# Nanobody mutations at the surface of the ribonuclease P protein

The target was the ribonuclease P protein component from Actinomycetes.

Target sequence: MRRSADFQQTVRRGARGGRDTLVVHLTTSTDPGPPVVGLVVSRAVGNAVTRNRVKRRLRALVTARLGDVPDGSLLVVRAQPAAARSSSGELGRDLDRALTTARRRLTGRDEHRAPA

Starting nanobody, numbered sequentially: EVQLVESGGGVVQPGGSLRLSCAASGFTFSDSSIYWYRQAAGIERELIAAIFPAGDINYVDSVKGRFTISRDNSENTMYLQMNSLRAEDTGLYYCARSEEDGGHDFWRLTPDSWGQGTLVTVSS

Every structure and binding outcome described here was computed rather than measured.

## Histidine in place of Arg108

Should this mutation be made, the prediction ran, recognition of the target would deteriorate. Arg108, in the binder's CDR3 loop, had only grazed target Met1, Val36, Val37 and Gly38, and the histidine candidate could not be placed reliably. Such light contacts did not explain the loss. The starting sequence remained the working design.

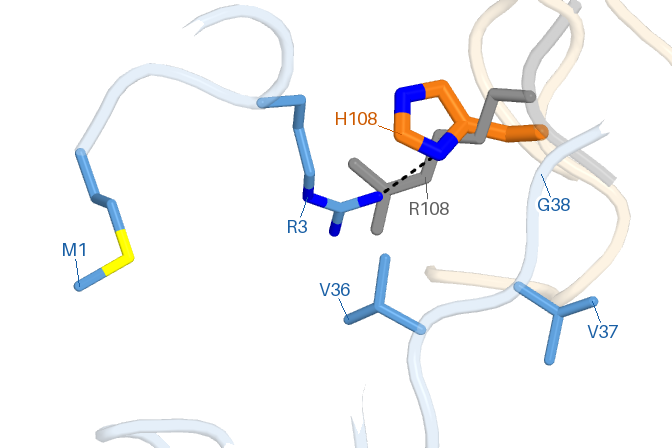
Histidine (orange) in place of Arg108 (gray), with target Met1, Arg3, Val36, Val37 and Gly38 in blue. In every panel, a dashed line is a polar contact in that particular model; the text goes by what most predictions agree on, which may be fewer bonds.

## Aspartate in place of Phe52, tyrosine in place of Asp105, isoleucine in place of Thr110

This triple mutant was assessed next, and its predicted binding was far weaker than the working design's. Phe52, in CDR2, had rested against target Arg59, Asp105 against target Val41 and Ser42, and Thr110 had hydrogen-bonded to the backbone of target Val37. No dependable pose emerged. Losing the aromatic ring or the threonine hydroxyl may have mattered, but the effects were inseparable.

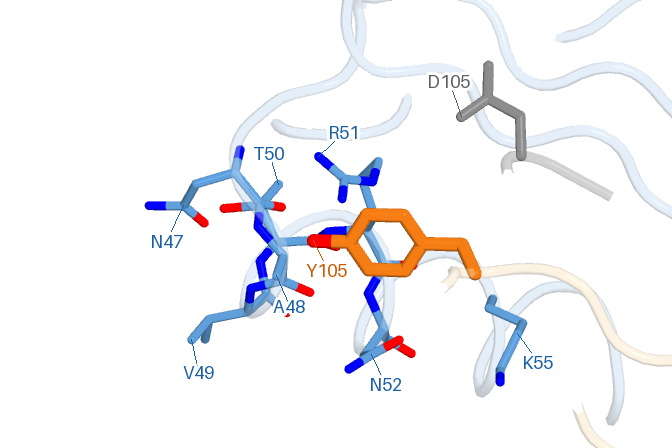
Tyrosine in place of Asp105, overlaid on the earlier pose, with target Asn47, Arg51 and Lys55.

## Serine in place of Phe52, asparagine in place of Glu99, tryptophan in place of Asp101

Computationally, the binder carrying these mutations bound very unfavorably compared with the working design, and its position was uncertain. Of the three original residues, only Phe52 had made a steady contact, with Arg59 on a target helix. Serine was probably too small to replace it, although the two CDR3 mutations could also have disturbed their loop.

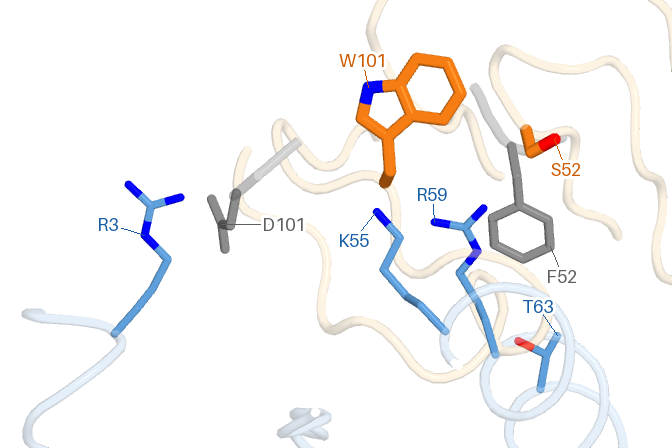
Tryptophan in place of Asp101 and serine in place of Phe52, overlaid on the earlier pose, with target Arg3 and Arg59.

## Lysine in place of Arg108

With this mutation, recognition was expected to deteriorate sharply. Lysine kept the positive charge of a residue that only brushed the target, yet gave no credible complex. Since histidine had also fared poorly, arginine's reach or its flat guanidinium group may have mattered in a way the contacts did not reveal.

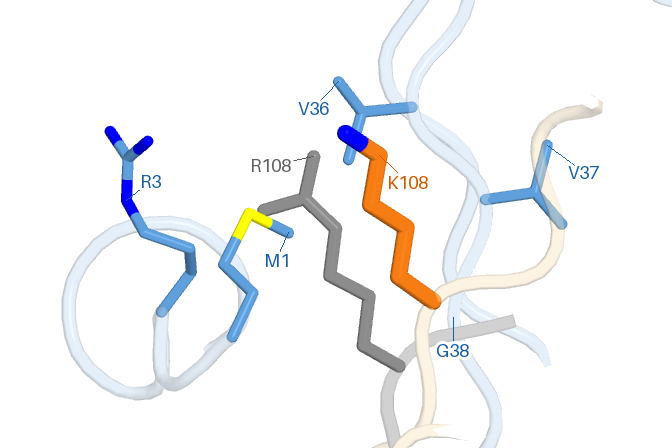
Lysine in place of Arg108, with target Met1, Arg3 and Val36.

## Arginine in place of Glu99

This candidate's predicted binding was on par with that of the working design. Neither side chain touched the target consistently, which probably explained why a charge reversal was tolerated within CDR3. The mutation was not retained.

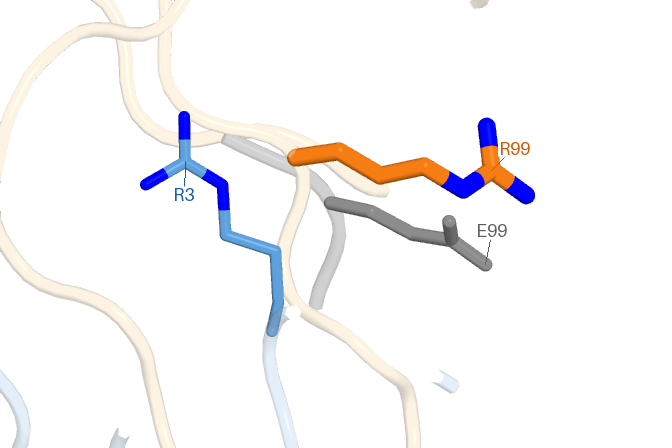
Arginine in place of Glu99, with target Arg3.

## Phenylalanine in place of Trp107

Computationally, this candidate bound favorably compared with the working design, and replaced it. Like tryptophan, phenylalanine formed a main-chain hydrogen bond with Leu39 on a target strand and lay against target Lys55. Elsewhere, binder Arg108 came close to target Arg3, an ordinarily repulsive pairing. The contacts therefore did not explain the gain, though the smaller ring may have fitted more easily.

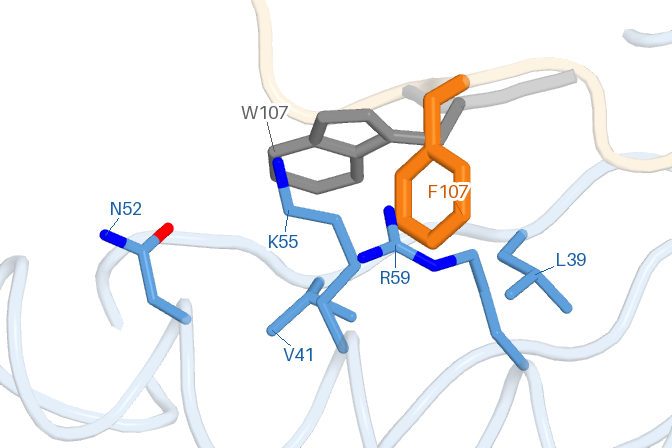
Phenylalanine in place of Trp107, with target Leu39, Val41 and Lys55.

## Tyrosine in place of Phe52, tryptophan in place of Phe106, tyrosine in place of Phe107

Were these mutations made together, recognition was predicted to improve, and all three entered the working design. Tyr52 preserved the contact with target Arg59. Whereas Phe106 had met target Phe7 and Gly38, the larger Trp106 met target Phe7, Val40 and Val76. Tyr107 kept the earlier contacts at its position and added packing against target Leu39 and Val41. Broader coverage of these hydrophobic residues plausibly helped, although this comparison could credit no single mutation.

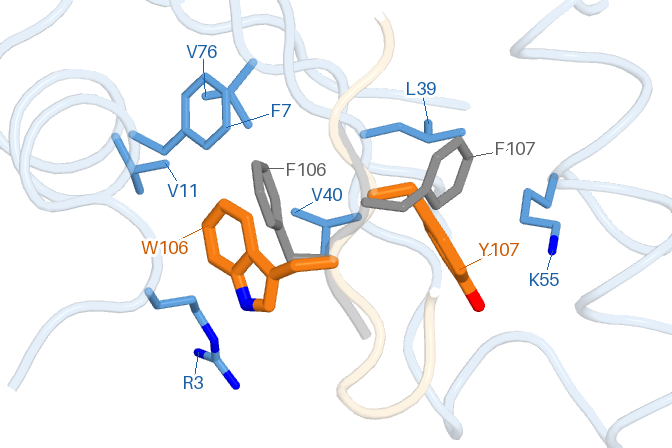
Tryptophan in place of Phe106 and tyrosine in place of Phe107, with target Phe7, Leu39, Val40 and Val76.

## Phenylalanine in place of Tyr107

When this reversal was assessed, its modelled binding was far weaker than the new working design's. Tyr107 had lain against target Leu39, Val41 and Lys55, and removing only its hydroxyl left no trustworthy pose. Phenylalanine had served well here earlier, so the need for tyrosine may have depended on the accompanying Tyr52 and Trp106.

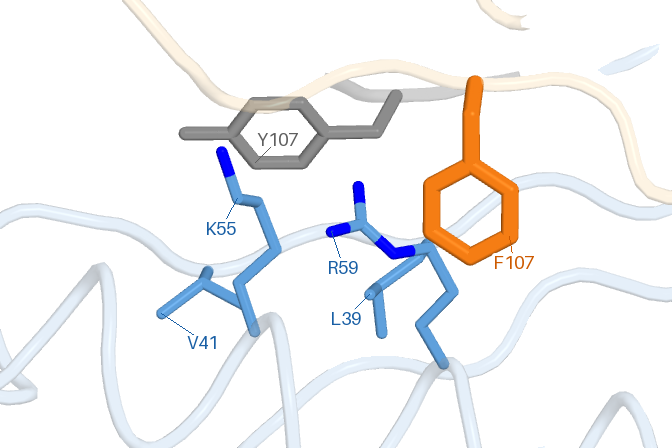
Phenylalanine in place of Tyr107, overlaid on the earlier pose, with target Leu39, Val41 and Lys55.

## Phenylalanine in place of Asn58, glutamate in place of Asp105, isoleucine in place of Thr110

In the calculations, this candidate bound much less favorably than the working design and could not be positioned with confidence. Asn58 had touched target Ala60, Asp105 target Val41 and Ser42, and Thr110 target Val36, Val37 and Leu66. Isoleucine offered a hydrophobic match but no hydroxyl for the backbone of target Val37. The added bulk at the other two positions was another possible cause.

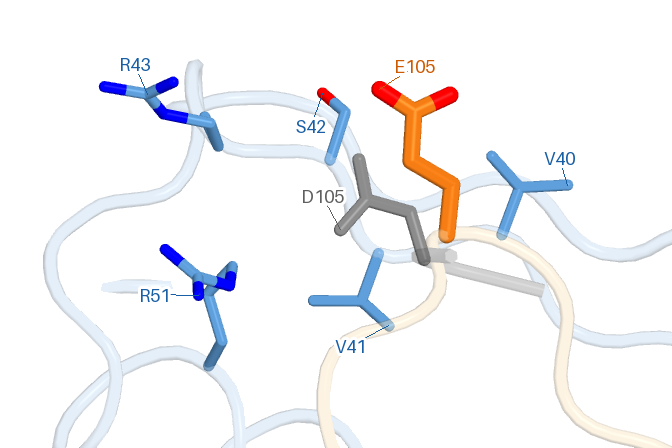
Glutamate in place of Asp105, with target Val41, Ser42 and Arg43.

## Phenylalanine in place of Tyr52, valine in place of Asp105, phenylalanine in place of Trp106

Should these mutations be combined, the model indicated, recognition would deteriorate greatly. Phe52 still met target Arg59, but Val105 lost the packing against target Val41, and Phe106 exchanged target Val40 and Val76 for Gly38. New hydrogen bonds, from Asn58 to target Thr63 and from Thr110 to the backbone of target Pro35, apparently did not offset the reduced hydrophobic contact.

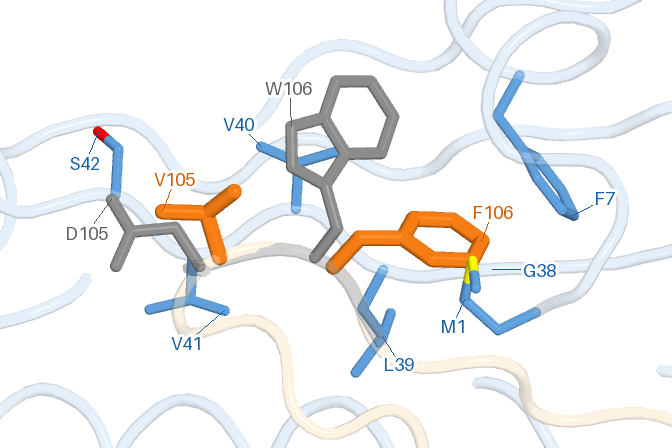
Phenylalanine in place of Trp106 and valine in place of Asp105, with target Phe7, Val40 and Val41.

## Leucine in place of Asp105

For this single mutant, predicted binding was far weaker than that of the working design. Leucine retained the main-chain hydrogen bond to target Val41 and the contact with target Ser42, but no longer packed against that valine. Val105 had shown the same pattern, suggesting that this target loop suited a short, polar side chain better than a hydrophobic one.

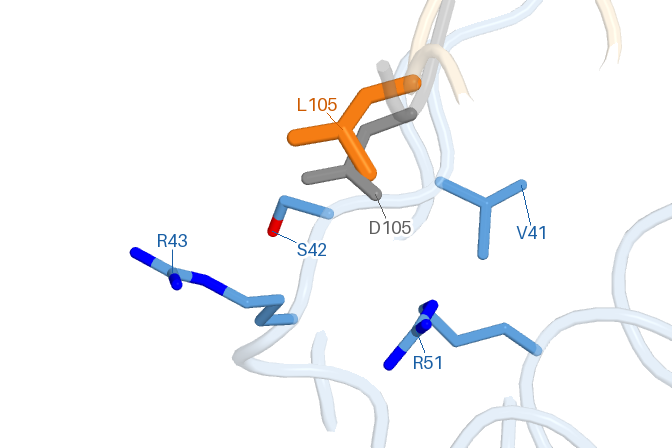
Leucine in place of Asp105, with target Val41, Ser42, Arg43 and Arg51.

## Tyrosine in place of Asp105, lysine in place of Arg108, arginine in place of Thr110

Computationally, this binder compared very unfavorably with the working design, and no reliable complex was obtained. In the working design, Arg108 leaned on target Phe7, while the compact Asp105 and Thr110 adjoined target Val41 and Val37, respectively. A long, charged arginine was probably ill suited to the hydrophobic surroundings of Thr110, but lysine alone had also been costly in the starting sequence.

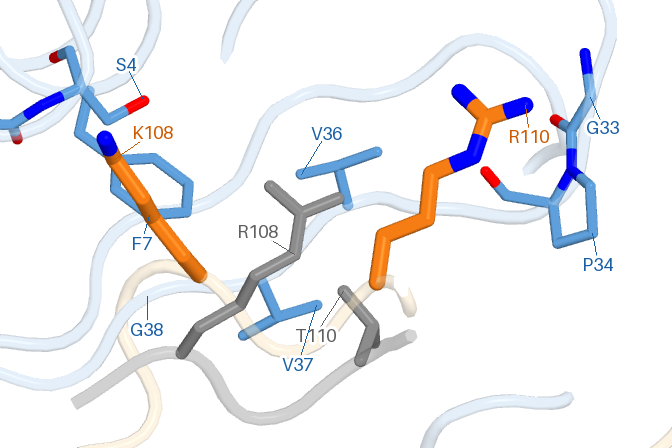
Arginine in place of Thr110 and lysine in place of Arg108, overlaid on the earlier pose, with target Phe7 and Val36.

## Glutamine in place of Asn58, phenylalanine in place of both Asp105 and Thr110

With these mutations made, recognition was predicted to fall steeply. All three enlarged small polar residues that had sat against the target, at its Ala60, Val41 and Val37, respectively. Crowding or the lost threonine hydroxyl could have been responsible, but the pose was too uncertain to tell.

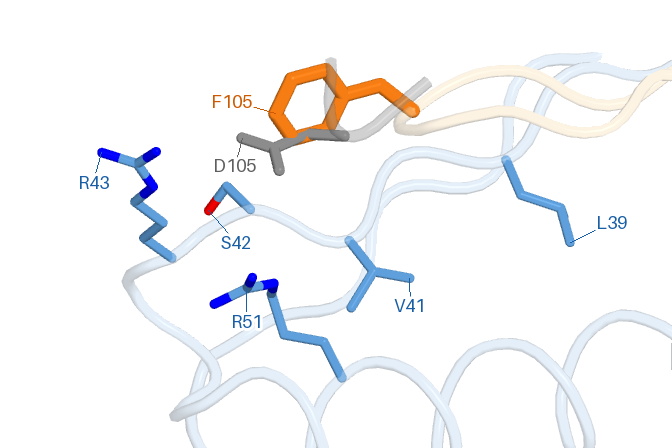
Phenylalanine in place of Asp105, with target Val41, Ser42 and Arg51.

## Phenylalanine in place of both Tyr52 and Tyr107, isoleucine in place of His104

On assessment, this candidate's computed binding was far weaker than the working design's. Phe52 stayed against target Arg59, and position 104 made no lasting contact before or after. Phe107 held target Leu39 and Lys55 but lost Val41, a possible reason why that mutation had also been costly alone. Arg108 gained contact with target Val36, and Thr110 a hydrogen bond to the backbone of target Pro35, without compensating.

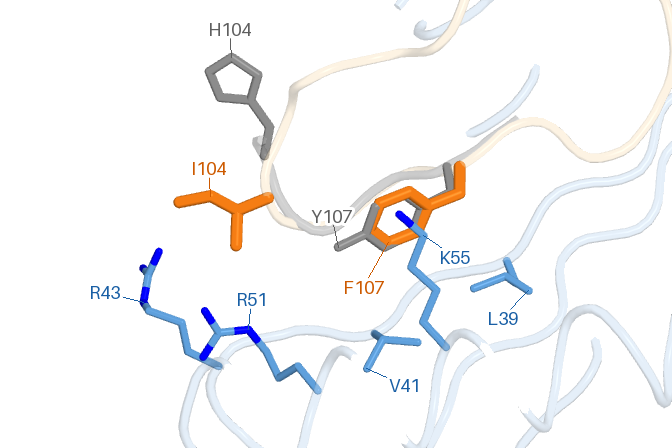
Phenylalanine in place of Tyr107 and isoleucine in place of His104, with target Leu39, Val41 and Arg43.

## Tyrosine in place of Asp56, methionine in place of Tyr107, tyrosine in place of Leu109

As modelled, this candidate bound much less favorably than the working design and lacked a well-defined pose. Asp56, in CDR2, had formed salt bridges with target Arg56 and Arg59, which neutral tyrosine could not reproduce. Leu109 had nestled among target Val37, Leu39, Arg59 and Val62, where a ring may have been too large. The aromatic surface of Tyr107 was also lost, leaving the cause unresolved.

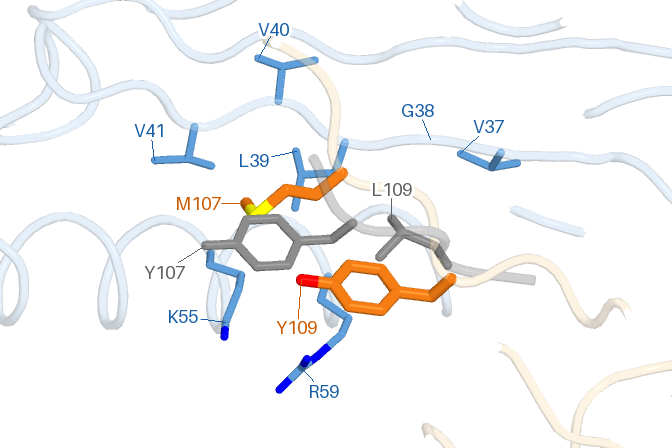
Methionine in place of Tyr107 and tyrosine in place of Leu109, overlaid on the earlier pose, with target Leu39 and Arg59.

## Glycine in place of both Tyr52 and Leu109, valine in place of Tyr107

Were these mutations introduced, recognition was expected to worsen severely. Together they stripped away much of the surface that had covered target Leu39, Lys55, Arg59 and Val62, and no convincing pose remained. The glycines may also have loosened both binder loops.

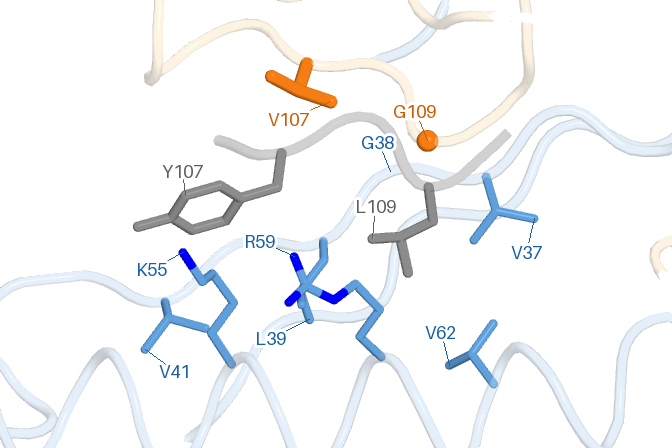
Valine in place of Tyr107 and glycine in place of Leu109, overlaid on the earlier pose, with target Leu39 and Val62.

## Valine in place of Leu109

The valine candidate's predicted binding was far weaker than that of the working design, and its placement was unreliable. Leu109 had made a main-chain hydrogen bond with target Val37 while its side chain bridged the target's strand and helix. Valine, one carbon shorter, probably could not span that space, implying that shape mattered as well as hydrophobicity.

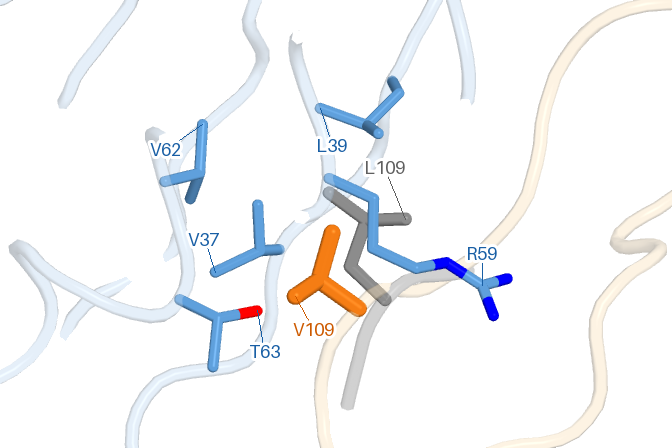
Valine in place of Leu109, with target Val37, Leu39, Arg59 and Val62.

## Leucine in place of Asp56, methionine in place of Trp106, glutamate in place of Tyr107

Computationally, this candidate bound very unfavorably compared with the working design. Leu56 touched target Arg56 but forfeited both salt bridges, while Met106 kept target Phe7 and Val40 but lost Val76. Glu107 retained its main-chain hydrogen bond and traded the tyrosine's packing for contact and a salt bridge with target Arg59. Neither this nor a new hydrogen bond from Tyr52 to target Thr63 appeared to make up for the combined losses.

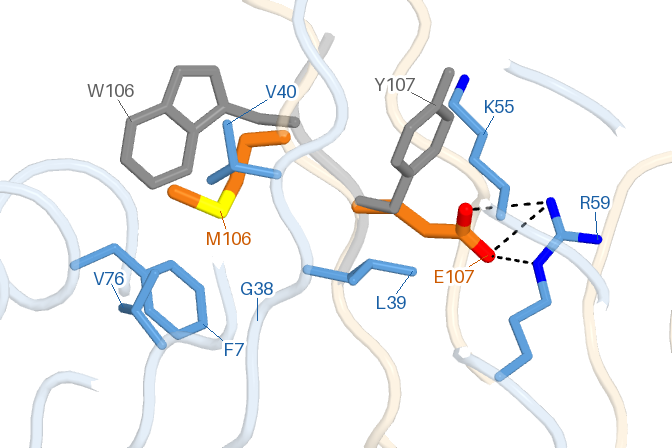
Methionine in place of Trp106 and glutamate in place of Tyr107, with target Phe7, Arg59 and Val76.

## Proline in place of Leu109

Should proline be introduced, the prediction held, recognition would deteriorate drastically. Proline has no backbone amide hydrogen, so it probably disrupted the pairing with target Val37 as well as shortening the reach toward target Val62. No dependable pose was available to confirm this.

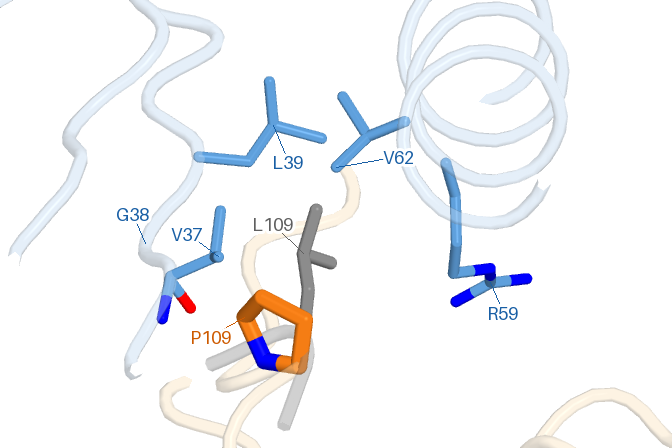
Proline in place of Leu109, overlaid on the earlier pose, with target Val37, Leu39 and Val62.

## The final design and what the predictions favored

The best design overall carried tyrosine in place of Phe52, tryptophan in place of Phe106 and tyrosine in place of Trp107. Its predicted binding was far better than the starting nanobody's, and its interface was modelled with moderate confidence.

Final sequence: EVQLVESGGGVVQPGGSLRLSCAASGFTFSDSSIYWYRQAAGIERELIAAIYPAGDINYVDSVKGRFTISRDNSENTMYLQMNSLRAEDTGLYYCARSEEDGGHDWYRLTPDSWGQGTLVTVSS

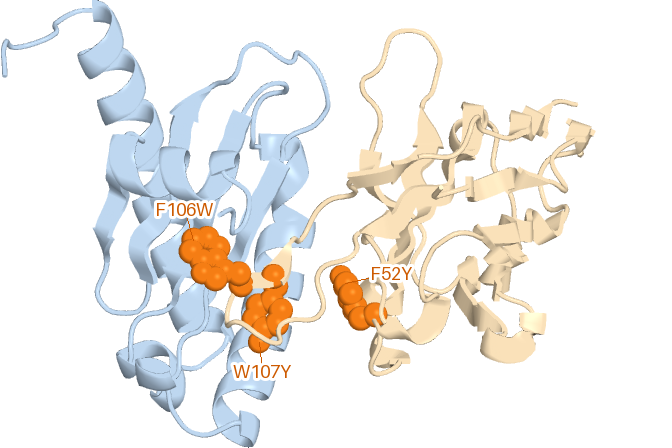
The final complex, with the target pale blue, the binder pale orange and the mutated side chains as orange spheres.

The predictions favored a CDR3 that paired through its backbone at positions 105, 107 and 109 with target Val41, Leu39 and Val37. Along this stretch they preferred a short aspartate at 105, a broad tryptophan at 106, tyrosine at 107, arginine at 108, leucine at 109 and a small, hydrogen-bonding threonine at 110. In CDR2, an aromatic residue at 52 and an acidic one at 56 complemented the arginines of the target helix. Positions 52, 56, 106 and 110 were only ever mutated alongside others, so those preferences were less certain.

Binder position 99 tolerated a charge reversal, but the predictions disfavored hydrophobic or bulkier residues at 105, smaller residues or proline at 109, and even conservative exchanges such as lysine at 108 or, alongside Tyr52 and Trp106, phenylalanine at 107.